Client: The target is the receptor-like protein kinase At3g47110, from rosids.

Target sequence: MESPNITIDQFALLALKANVHDPQNLLATNWSISTSVCNWIGVSCGSKHLRVTALSLSIMSLTGTIPPHLGNLSFLSWLDIKNNSFQGSLRVELTHLHWLKYISFAKNNFIGEIPSWFDSFPKLESLFLHDNYFSGVLPSSLCYLPKL

Starting binder: MSEKEQYEEVEFAAEELEALLELLEEADDDEFALRFAKLELWAFQRLAAQSEGDAREKALEMIGRIRKFIEIQKKKIEKEKK

The predicted pose of the binder on its target:
Amino acid sequence: MESPNITIDQFALLALKANVHDPQNLLATNWSISTSVCNWIGVSCGSKHLRVTALSLSIMSLTGTIPPHLGNLSFLSWLDIKNNSFQGSLRVELTHLHWLKYISFAKNNFIGEIPSWFDSFPKLESLFLHDNYFSGVLPSSLCYLPKL
Amino acid sequence: MSEKEQYEEVEFAAEELEALLELLEEADDDEFALRFAKLELWAFQRLAAQSEGDAREKALEMIGRIRKFIEIQKKKIEKEKK
């Protein structure tokens, strides 16, 4: 029986699945309530707390939007959705993810201004935002990140 | 997509992979690093399958790079169990 805390992660990932079109059927049958979240394709959990710590959906030809529920993956450290066709704006709820070390949103269809809130990630070491449709000037807050 | 555009796409993915592997190498959890590297291996295998010419060759090169990282991680894990 899974911990109630992993159920929070499960709901967040199911919300993502509902907002995503998966033409290659890479996630369709695997991301299901009948299997453990920690065994879902693209998902990794911590060895002790068994909460989701990494999400990698890179190079899967996905389209759709990132829902605010992704901000409920409280232990997420590694977020890699590069090289898809995700669209819409990045969600401020992502600032809830205080453990993020690696973020790649590169090579997608994201729009809007580059968010000024990336400096709210105290552990962030790498951030990739290139090859999107972001507009505006690079926020001054990003000048202090060690890797951009 | 042209071969030049396809190659540039693979080249960008390769640069991001190197940054990722560097961070995984320093991660506190070797089993996690191994699992994440296997996800990257699968991603680049799909990229190679979708690519031709120089882009495919670059993707195959990165597959080799990831496989080497995986071998190193497997040895680390085996050493820790002894």
């Amino acid at each position: 029986m899974e911990s109630p805390n992993i159920t929070i992660d499960q709901f967040a990932l199911l919300a993502l699945k509902a907002n995503v079109h998966d033409p290659q059927n890479l996630l369709a049958t695997n991301w299901s309530i009948s299997t453990s979240v920690c065994n879902w394709i693209g998902v990794s959990c911590g060895s002790k707390h068994l909460r989701v710590t990494a999400l990698s959906l890179s190079i899967m030809s996905l389209t759709g939007t990132i829902p605010p529920h992704l901000g409920n993956l409280s232990f997420l450290s590694w977020l890699d959705i590069k090289n898809n066709s995700f669209q819409g704006s990045l969600r401020v709820e992502l600032t809830h993810l205080h453990w993020l070390k690696y973020i790649s949103f590169a090579k997608n269809n994201f729009i809007g201004e580059i968010p000024s809130w990336f400096d709210s990630f105290p552990k962030l070491e790498s951030l990739f935002l290139h090859d999107n449709y972001f507009s505006g000037v690079l926020p001054s807050s990003l000048c202090y990140l060690p890797k951009l | 997509m042209s071969e030049k555009e396809q190659y540039e796409e693979v080249e960008f993915a390769a640069e991001e992979l190197e940054a990722l592997l560097e961070l995984l190498e320093e991660a506190d959890d070797d089993e996690f690093a191994l699992r994440f590297a296997k996800l990257e291996l699968w991603a680049f295998q799909r990229l190679a399958a979708q690519s031709e010419g120089d882009a495919r060759e670059k993707a195959l090169e990165m597959i080799g790079r990831i496989r080497k990282f995986i071998e190193i991680q497997k040895k680390k894990i085996e050493k820790e169990k002894k």

Consultant: All structures and binding outcomes here are computed predictions, and none comes from an assay.

Client: Might the first trial, E22N/D29E/E40Y, be expected to weaken binding?

Consultant: Yes, far poorer binding is expected, with no reliable pose. In the starting binder, Glu22 forms a salt bridge with target Lys147, and loop residue Asp29 grazes target Ser47. Glu40, on helix 2, hydrogen-bonds to target Ser56 and pairs with Lys82. Removing those charge pairs may hurt, but the edits can't be judged separately.

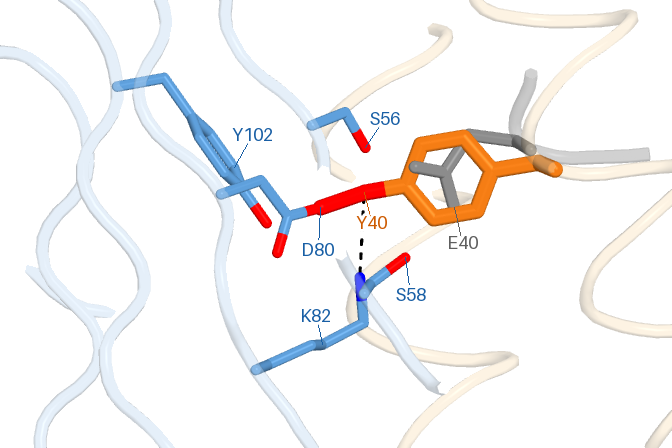
E40Y near target Ser56, Asp80 and Lys82, with the old side chain gray, the new one orange and target residues blue. In every panel, a dashed line is a polar contact in that particular model; the description keeps to bonds found in a majority of the models.

Client: Imagine a binder differing from the parent, our best design so far, only by W42D. How would its affinity compare?

Consultant: Lower affinity is predicted. Trp42, on helix 2, rests against target Leu26, Ile41 and Met60, while aspartate keeps no lasting contact. A short, charged side chain is probably a poor partner for that greasy patch.

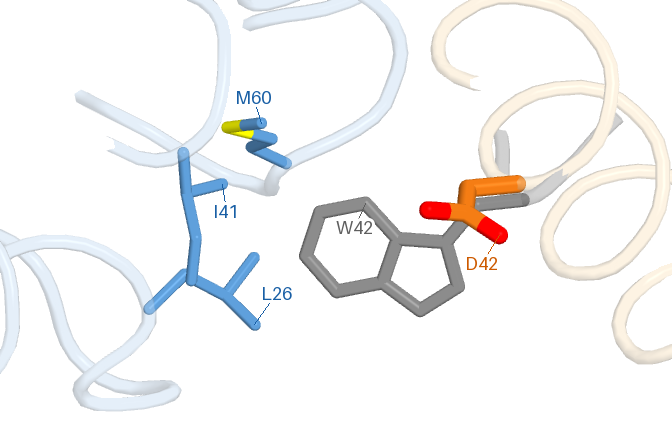
W42D with target Leu26, Ile41 and Met60.

Client: Could Q50E boost binding?

Consultant: No, it is predicted to reduce binding. Gln50, further along helix 2, only brushes target Gln24, and glutamate loses even that. Binder Glu40 gains a hydrogen bond to target Ser58, but Trp42 comes away from target Ile41 and Met60, and Leu47 from Ile59. The cost may lie in that loosened packing.

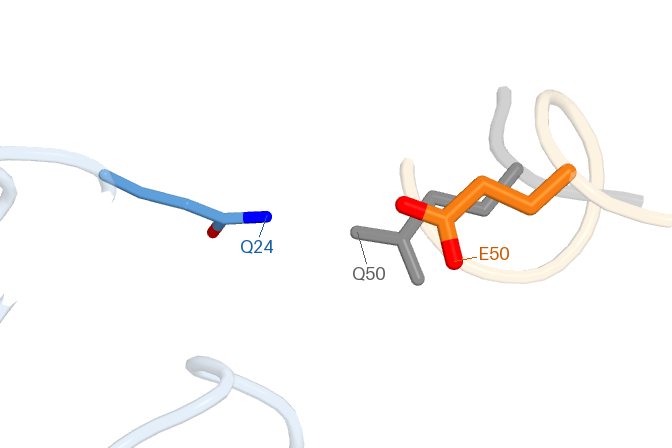
Q50E with target Gln24.

Client: True or false: E22D would raise affinity.

Consultant: False; predicted affinity stays about level. Aspartate keeps the charge at this helix 1 position but has less reach, so the salt bridge to target Lys147 fades to a glancing contact. That bridge appears to contribute little.

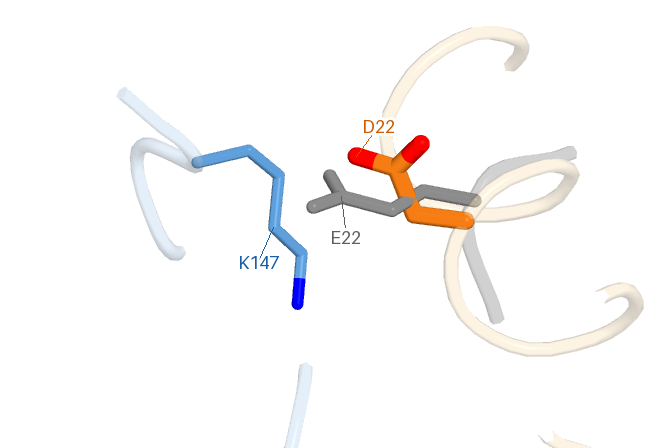
E22D with target Lys147.

Client: Does R46W make the binder less effective?

Consultant: Yes, far less effective in the prediction, which finds no dependable pose. Arg46, on helix 2, lies against target Leu26 and Met60 and hydrogen-bonds to the backbone of Ser58 and Ile59. Tryptophan offers a nonpolar surface, but presumably can't reproduce the bonds made by arginine's long, flexible side chain.

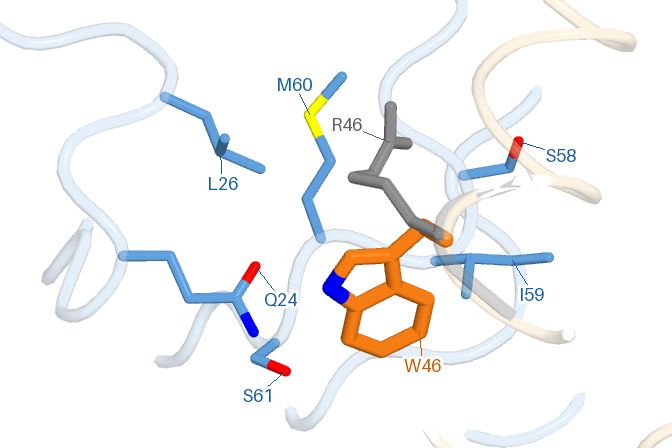
R46W laid onto the parent's pose, with target Leu26, Ser58, Ile59 and Met60.

Client: Might Q50R be expected to bind more poorly?

Consultant: No; predicted binding is similar. Arginine trades a light touch on target Gln24 for a hydrogen bond to Ser61. Elsewhere, binder Phe12 gains contact with target Lys107, and Glu22 loses its salt bridge. Position 50 seems to accept a positive charge more readily than a negative one, but the parent stays.

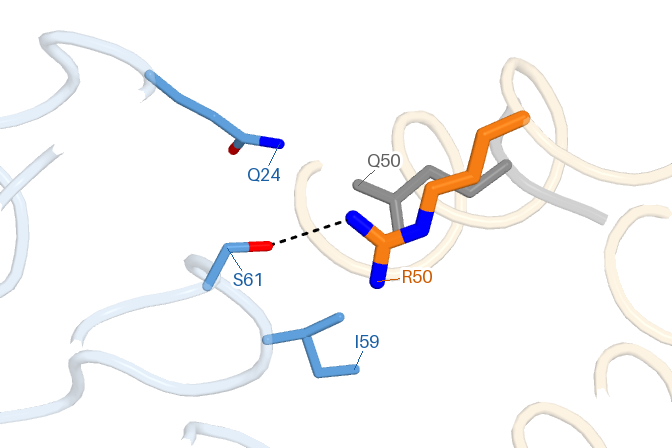
Q50R with target Gln24, Ile59 and Ser61.

Client: Imagine the parent with only E40S. How would its affinity compare?

Consultant: Much lower affinity is predicted, and the pose becomes uncertain. Serine is uncharged and probably too short to replace Glu40's links to target Ser56 and Lys82. Glutamate evidently suits this spot despite the like charge of target Asp80 nearby. Its loss could be enough to explain the first trial too.

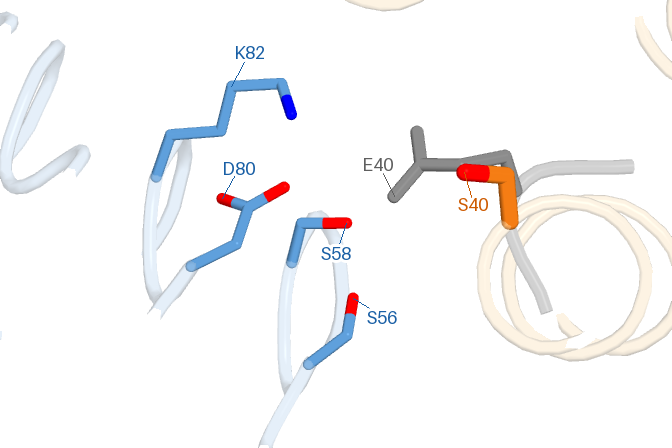
E40S with target Ser56, Ser58, Asp80 and Lys82.

Client: Could R46G strengthen binding?

Consultant: No, it is expected to reduce binding sharply, leaving no convincing pose. Glycine gives up both the packing against target Leu26 and Met60 and the bonds to the target's backbone, and may weaken the helix. With tryptophan also faring badly, the site seems to need arginine's chemistry as well as its size.

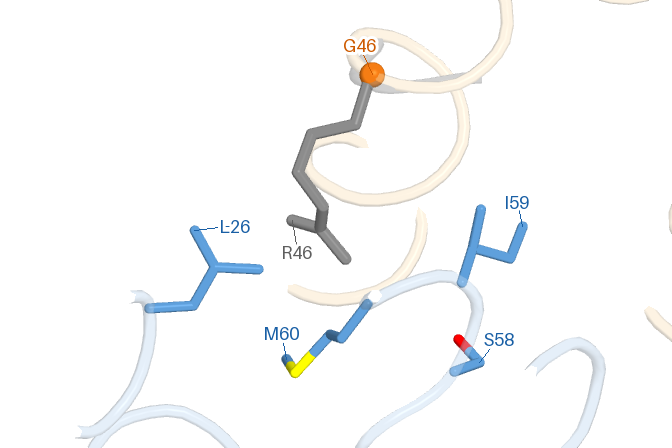
R46G laid onto the parent's pose, with target Leu26, Ser58, Ile59 and Met60.

Client: True or false: E9V/A19K/L20Y would boost affinity.

Consultant: False; predicted affinity falls steeply, and no pose is trustworthy. All three sit on helix 1. In the parent, Glu9 hydrogen-bonds to target Asn83, Ala19 meets target Phe128, and Leu20 lies against target Trp78 and Tyr102. Larger side chains might crowd those rings, but no single edit can be blamed.

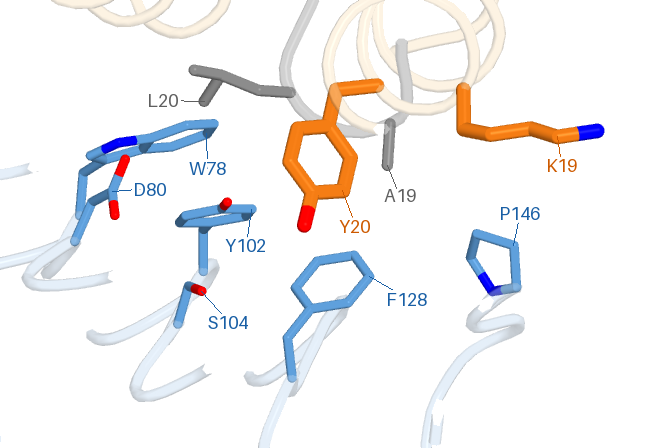
L20Y and A19K with target Trp78, Tyr102 and Phe128.

Client: Does L20Q make the binder less effective?

Consultant: No, it is predicted to be more effective, and it becomes the parent. Glutamine keeps leucine's packing against target Trp78 and Tyr102 and adds hydrogen bonds to Asp80, Lys82 and Tyr102. Its amide probably satisfies polar groups that leucine could not, outweighing the contact that binder Glu16 and Ala19 lose with target Phe128.

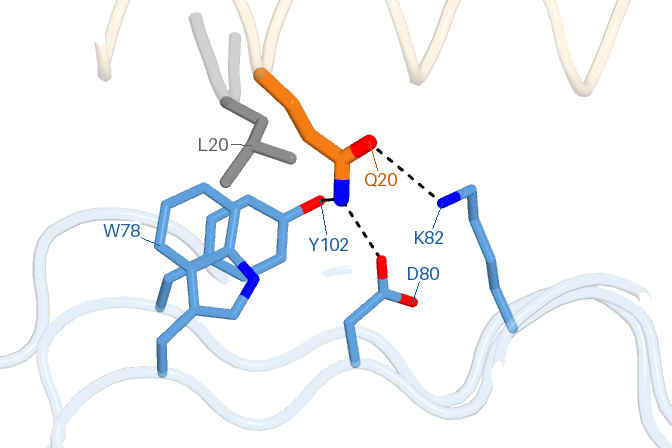
L20Q with target Trp78, Asp80, Lys82 and Tyr102.

Client: Might E9A/L39H/R46M be expected to weaken binding?

Consultant: Yes, much poorer binding is expected, without a credible pose. In this parent, Glu9 touches target Lys107, and Leu39, on helix 2, touches target Ser56. Methionine can't replace Arg46's hydrogen bond to the backbone of target Ile59. Earlier trials make that the leading suspect, though the other edits may contribute.

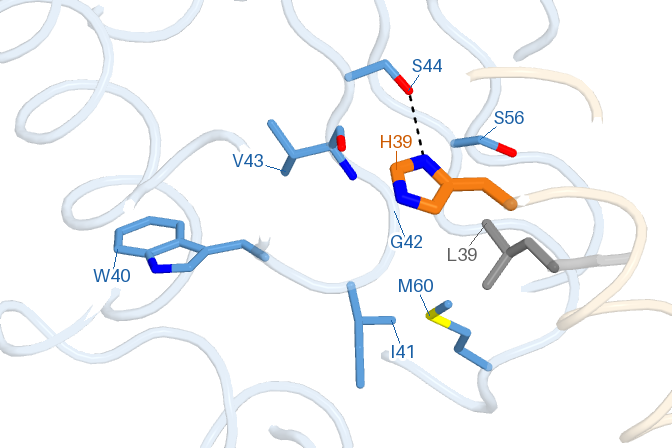
L39H with target Gly42, Val43, Ser44 and Ser56.

Client: Imagine a version differing only by F36V. How would it compare?

Consultant: Higher affinity is predicted, so the edit is carried forward. Valine, on helix 2, still meets target Trp78, as phenylalanine did. Binder Glu9 and Phe12 gain packing on target Asn83 and Ala106 respectively, while Gln20 loses its bond to Lys82. A smaller side chain may let the helices settle better, though the contacts give no clear explanation.

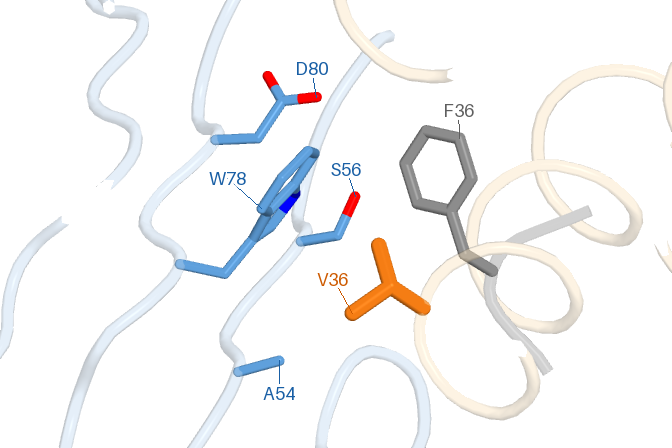
F36V with target Ala54, Ser56, Trp78 and Asp80.

Client: Could L17S improve binding?

Consultant: No, the prediction is for weaker binding. Neither leucine nor serine at this helix 1 position makes sustained contact with the target. Yet binder Glu16 loses its salt bridge to target Lys82 and its packing on Tyr102, and Glu40 loses its bond to Ser56. Leu17 may brace the binder's own fold, holding those residues in place.

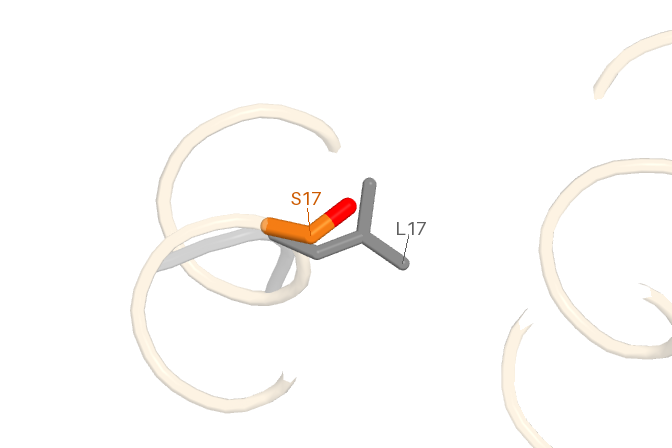
L17S, with no target residue close enough to be drawn.

Client: True or false: E15A/A19V/A43I would raise affinity.

Consultant: True, predicted affinity goes up, and this is the new parent. Position 15 stays clear of the target. Val19 packs against target Phe128, which alanine only grazed, and Ile43, on helix 2, lightly touches target Ser56, Ser58 and Ile59. Binder Leu39 gains contact with target Ser44 and Ala54, while Glu40 loses its salt bridge to Lys82, so that bridge seems dispensable. Fuller packing may explain the gain, but the credit belongs to the set.

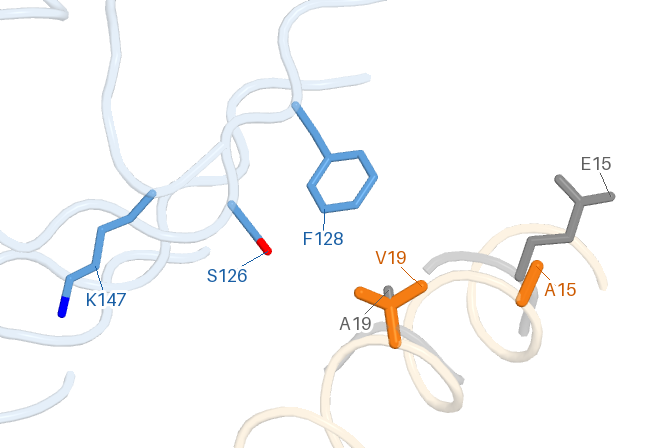
A19V and E15A with target Ser126, Phe128 and Lys147.

Client: Does E11K/L23M/D28E make the binder less effective?

Consultant: No; it is predicted to be about equally effective, and the parent stays. Positions 11 and 28 don't engage the target before or after. On helix 1, Met23 keeps leucine's contact with target Tyr102 and also reaches Trp78, Glu125 and Ser126. Touching more of the target brings no evident gain here.

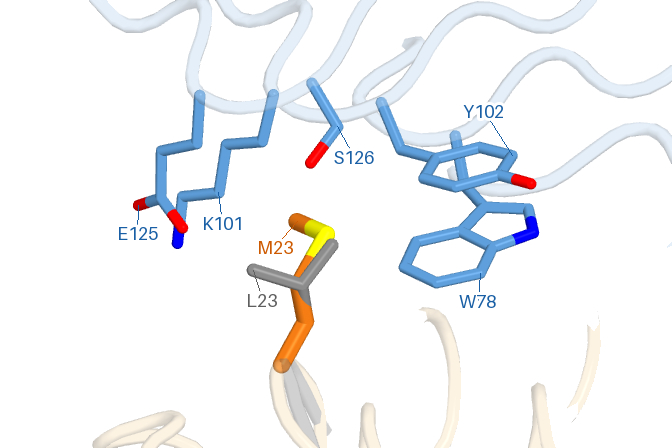
L23M with target Trp78, Tyr102, Glu125 and Ser126.

Client: Might F12S/V19I/R35A be expected to bind more poorly?

Consultant: No; binding is expected to be similar, so the parent is unchanged. Phe12, on helix 1, lies against target Lys82, Lys107 and His130, whereas serine just skims Lys107. Ile19 keeps valine's contact with target Phe128. On helix 2, Ala35 gives up arginine's packing on target Ser47 and only brushes Ser44. Both large side chains look expendable, unless isoleucine offsets their loss.

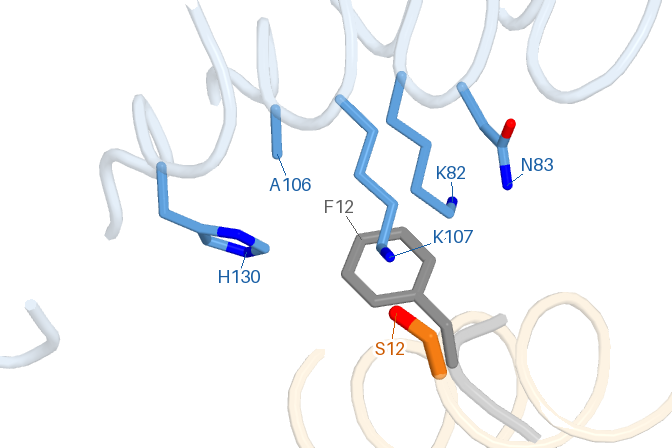
F12S with target Lys82, Lys107 and His130.

Client: Imagine the parent with only L39N. Where would its affinity stand?

Consultant: Lower than the parent's, by prediction. Leu39 covers target Gly42, Val43, Ser44, Ala54 and Ser56, but asparagine keeps only Gly42, and neighboring binder Glu40 loses its bond to Ser56. This patch of small residues appears to want a larger, nonpolar side chain across it.

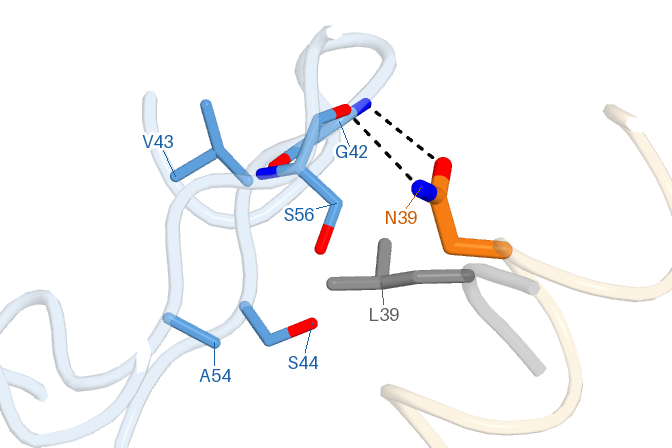
L39N with target Gly42, Val43, Ser44, Ala54 and Ser56.

Client: Could F32L/E40R/R46Y boost binding?

Consultant: No, a large drop is predicted, with no well-defined pose. Phe32, on helix 2, sits against target Thr53, Ser77 and Trp78 in the parent. The other edits reverse Glu40's charge and remove Arg46, which now also hydrogen-bonds to target Gln24. Both positions are sensitive to single edits, so this says little about leucine at 32.

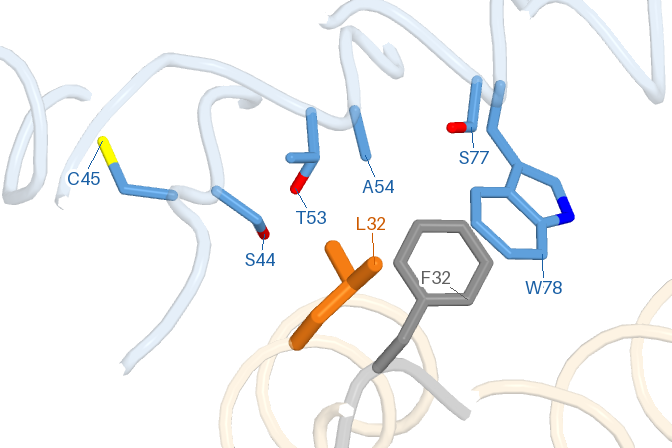
F32L with target Thr53, Ser77 and Trp78.

Client: True or false: F32V/W42F/I43W would increase affinity.

Consultant: False; predicted affinity goes far down. Val32 loses phenylalanine's contact with target Ser77 and Trp78, and Phe42 keeps target Ile41 but loses Met60. Trp43 makes more contact than isoleucine, packing against target Ile41, Ser56, Leu57 and Met60 and hydrogen-bonding to Ser56. Binder Leu39, however, pulls away from target Val43 and Ala54. The new bulk may displace helix 2 while the smaller residues weaken its grip, though these effects can't be separated.

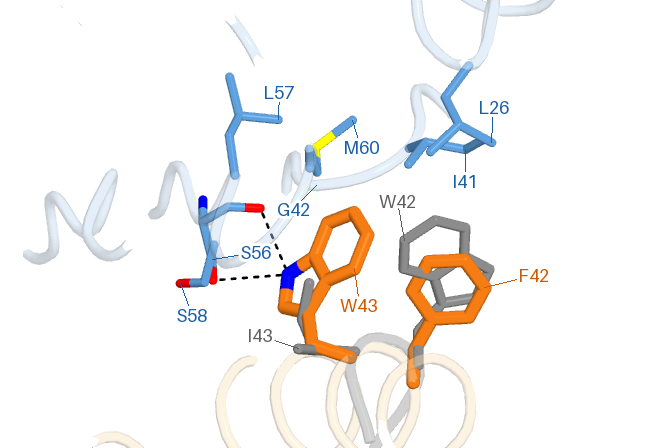
I43W and W42F with target Ile41, Ser56, Leu57 and Met60.

Client: Which design is best overall?

Consultant: The one carrying L20Q, F36V and E15A/A19V/A43I. It is predicted to bind far better than the starting design, with a confidently modelled interface.

Final binder: MSEKEQYEEVEFAAAELEVQLELLEEADDDEFALRVAKLELWIFQRLAAQSEGDAREKALEMIGRIRKFIEIQKKKIEKEKK

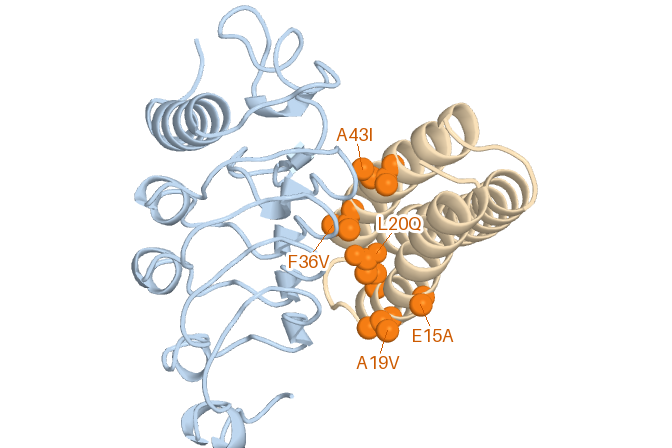
The final complex, with the target pale blue, the binder pale orange and side chains that differ from the start as orange spheres.

Client: What does this target want from a binder?

Consultant: On helix 2, the predictions favor Arg46 bonding to the target's backbone at Ile59, Glu40 reaching target Ser56, Trp42 against target Ile41 and Met60, and Leu39 across the small residues around target Gly42 and Ala54. Beside target Trp78, they prefer valine to phenylalanine at binder position 36. Binder Phe32 packs there too, though its contribution is never isolated.

On helix 1, they favor Gln20, which packs against target Trp78 and Tyr102 while hydrogen-bonding to Asp80 and Tyr102. Valine or isoleucine at 19 fits target Phe128, and Leu17 seems to give support from within. Binder positions 11, 12, 22, 23, 28 and 35 look more forgiving, mostly on the evidence of combined edits.

The predictions argue against replacing binder Arg46 or Glu40, putting short polar side chains at 17, 39 or 42, or placing glutamate at 50. Added contacts seem to help only when the existing packing and key hydrogen bonds survive.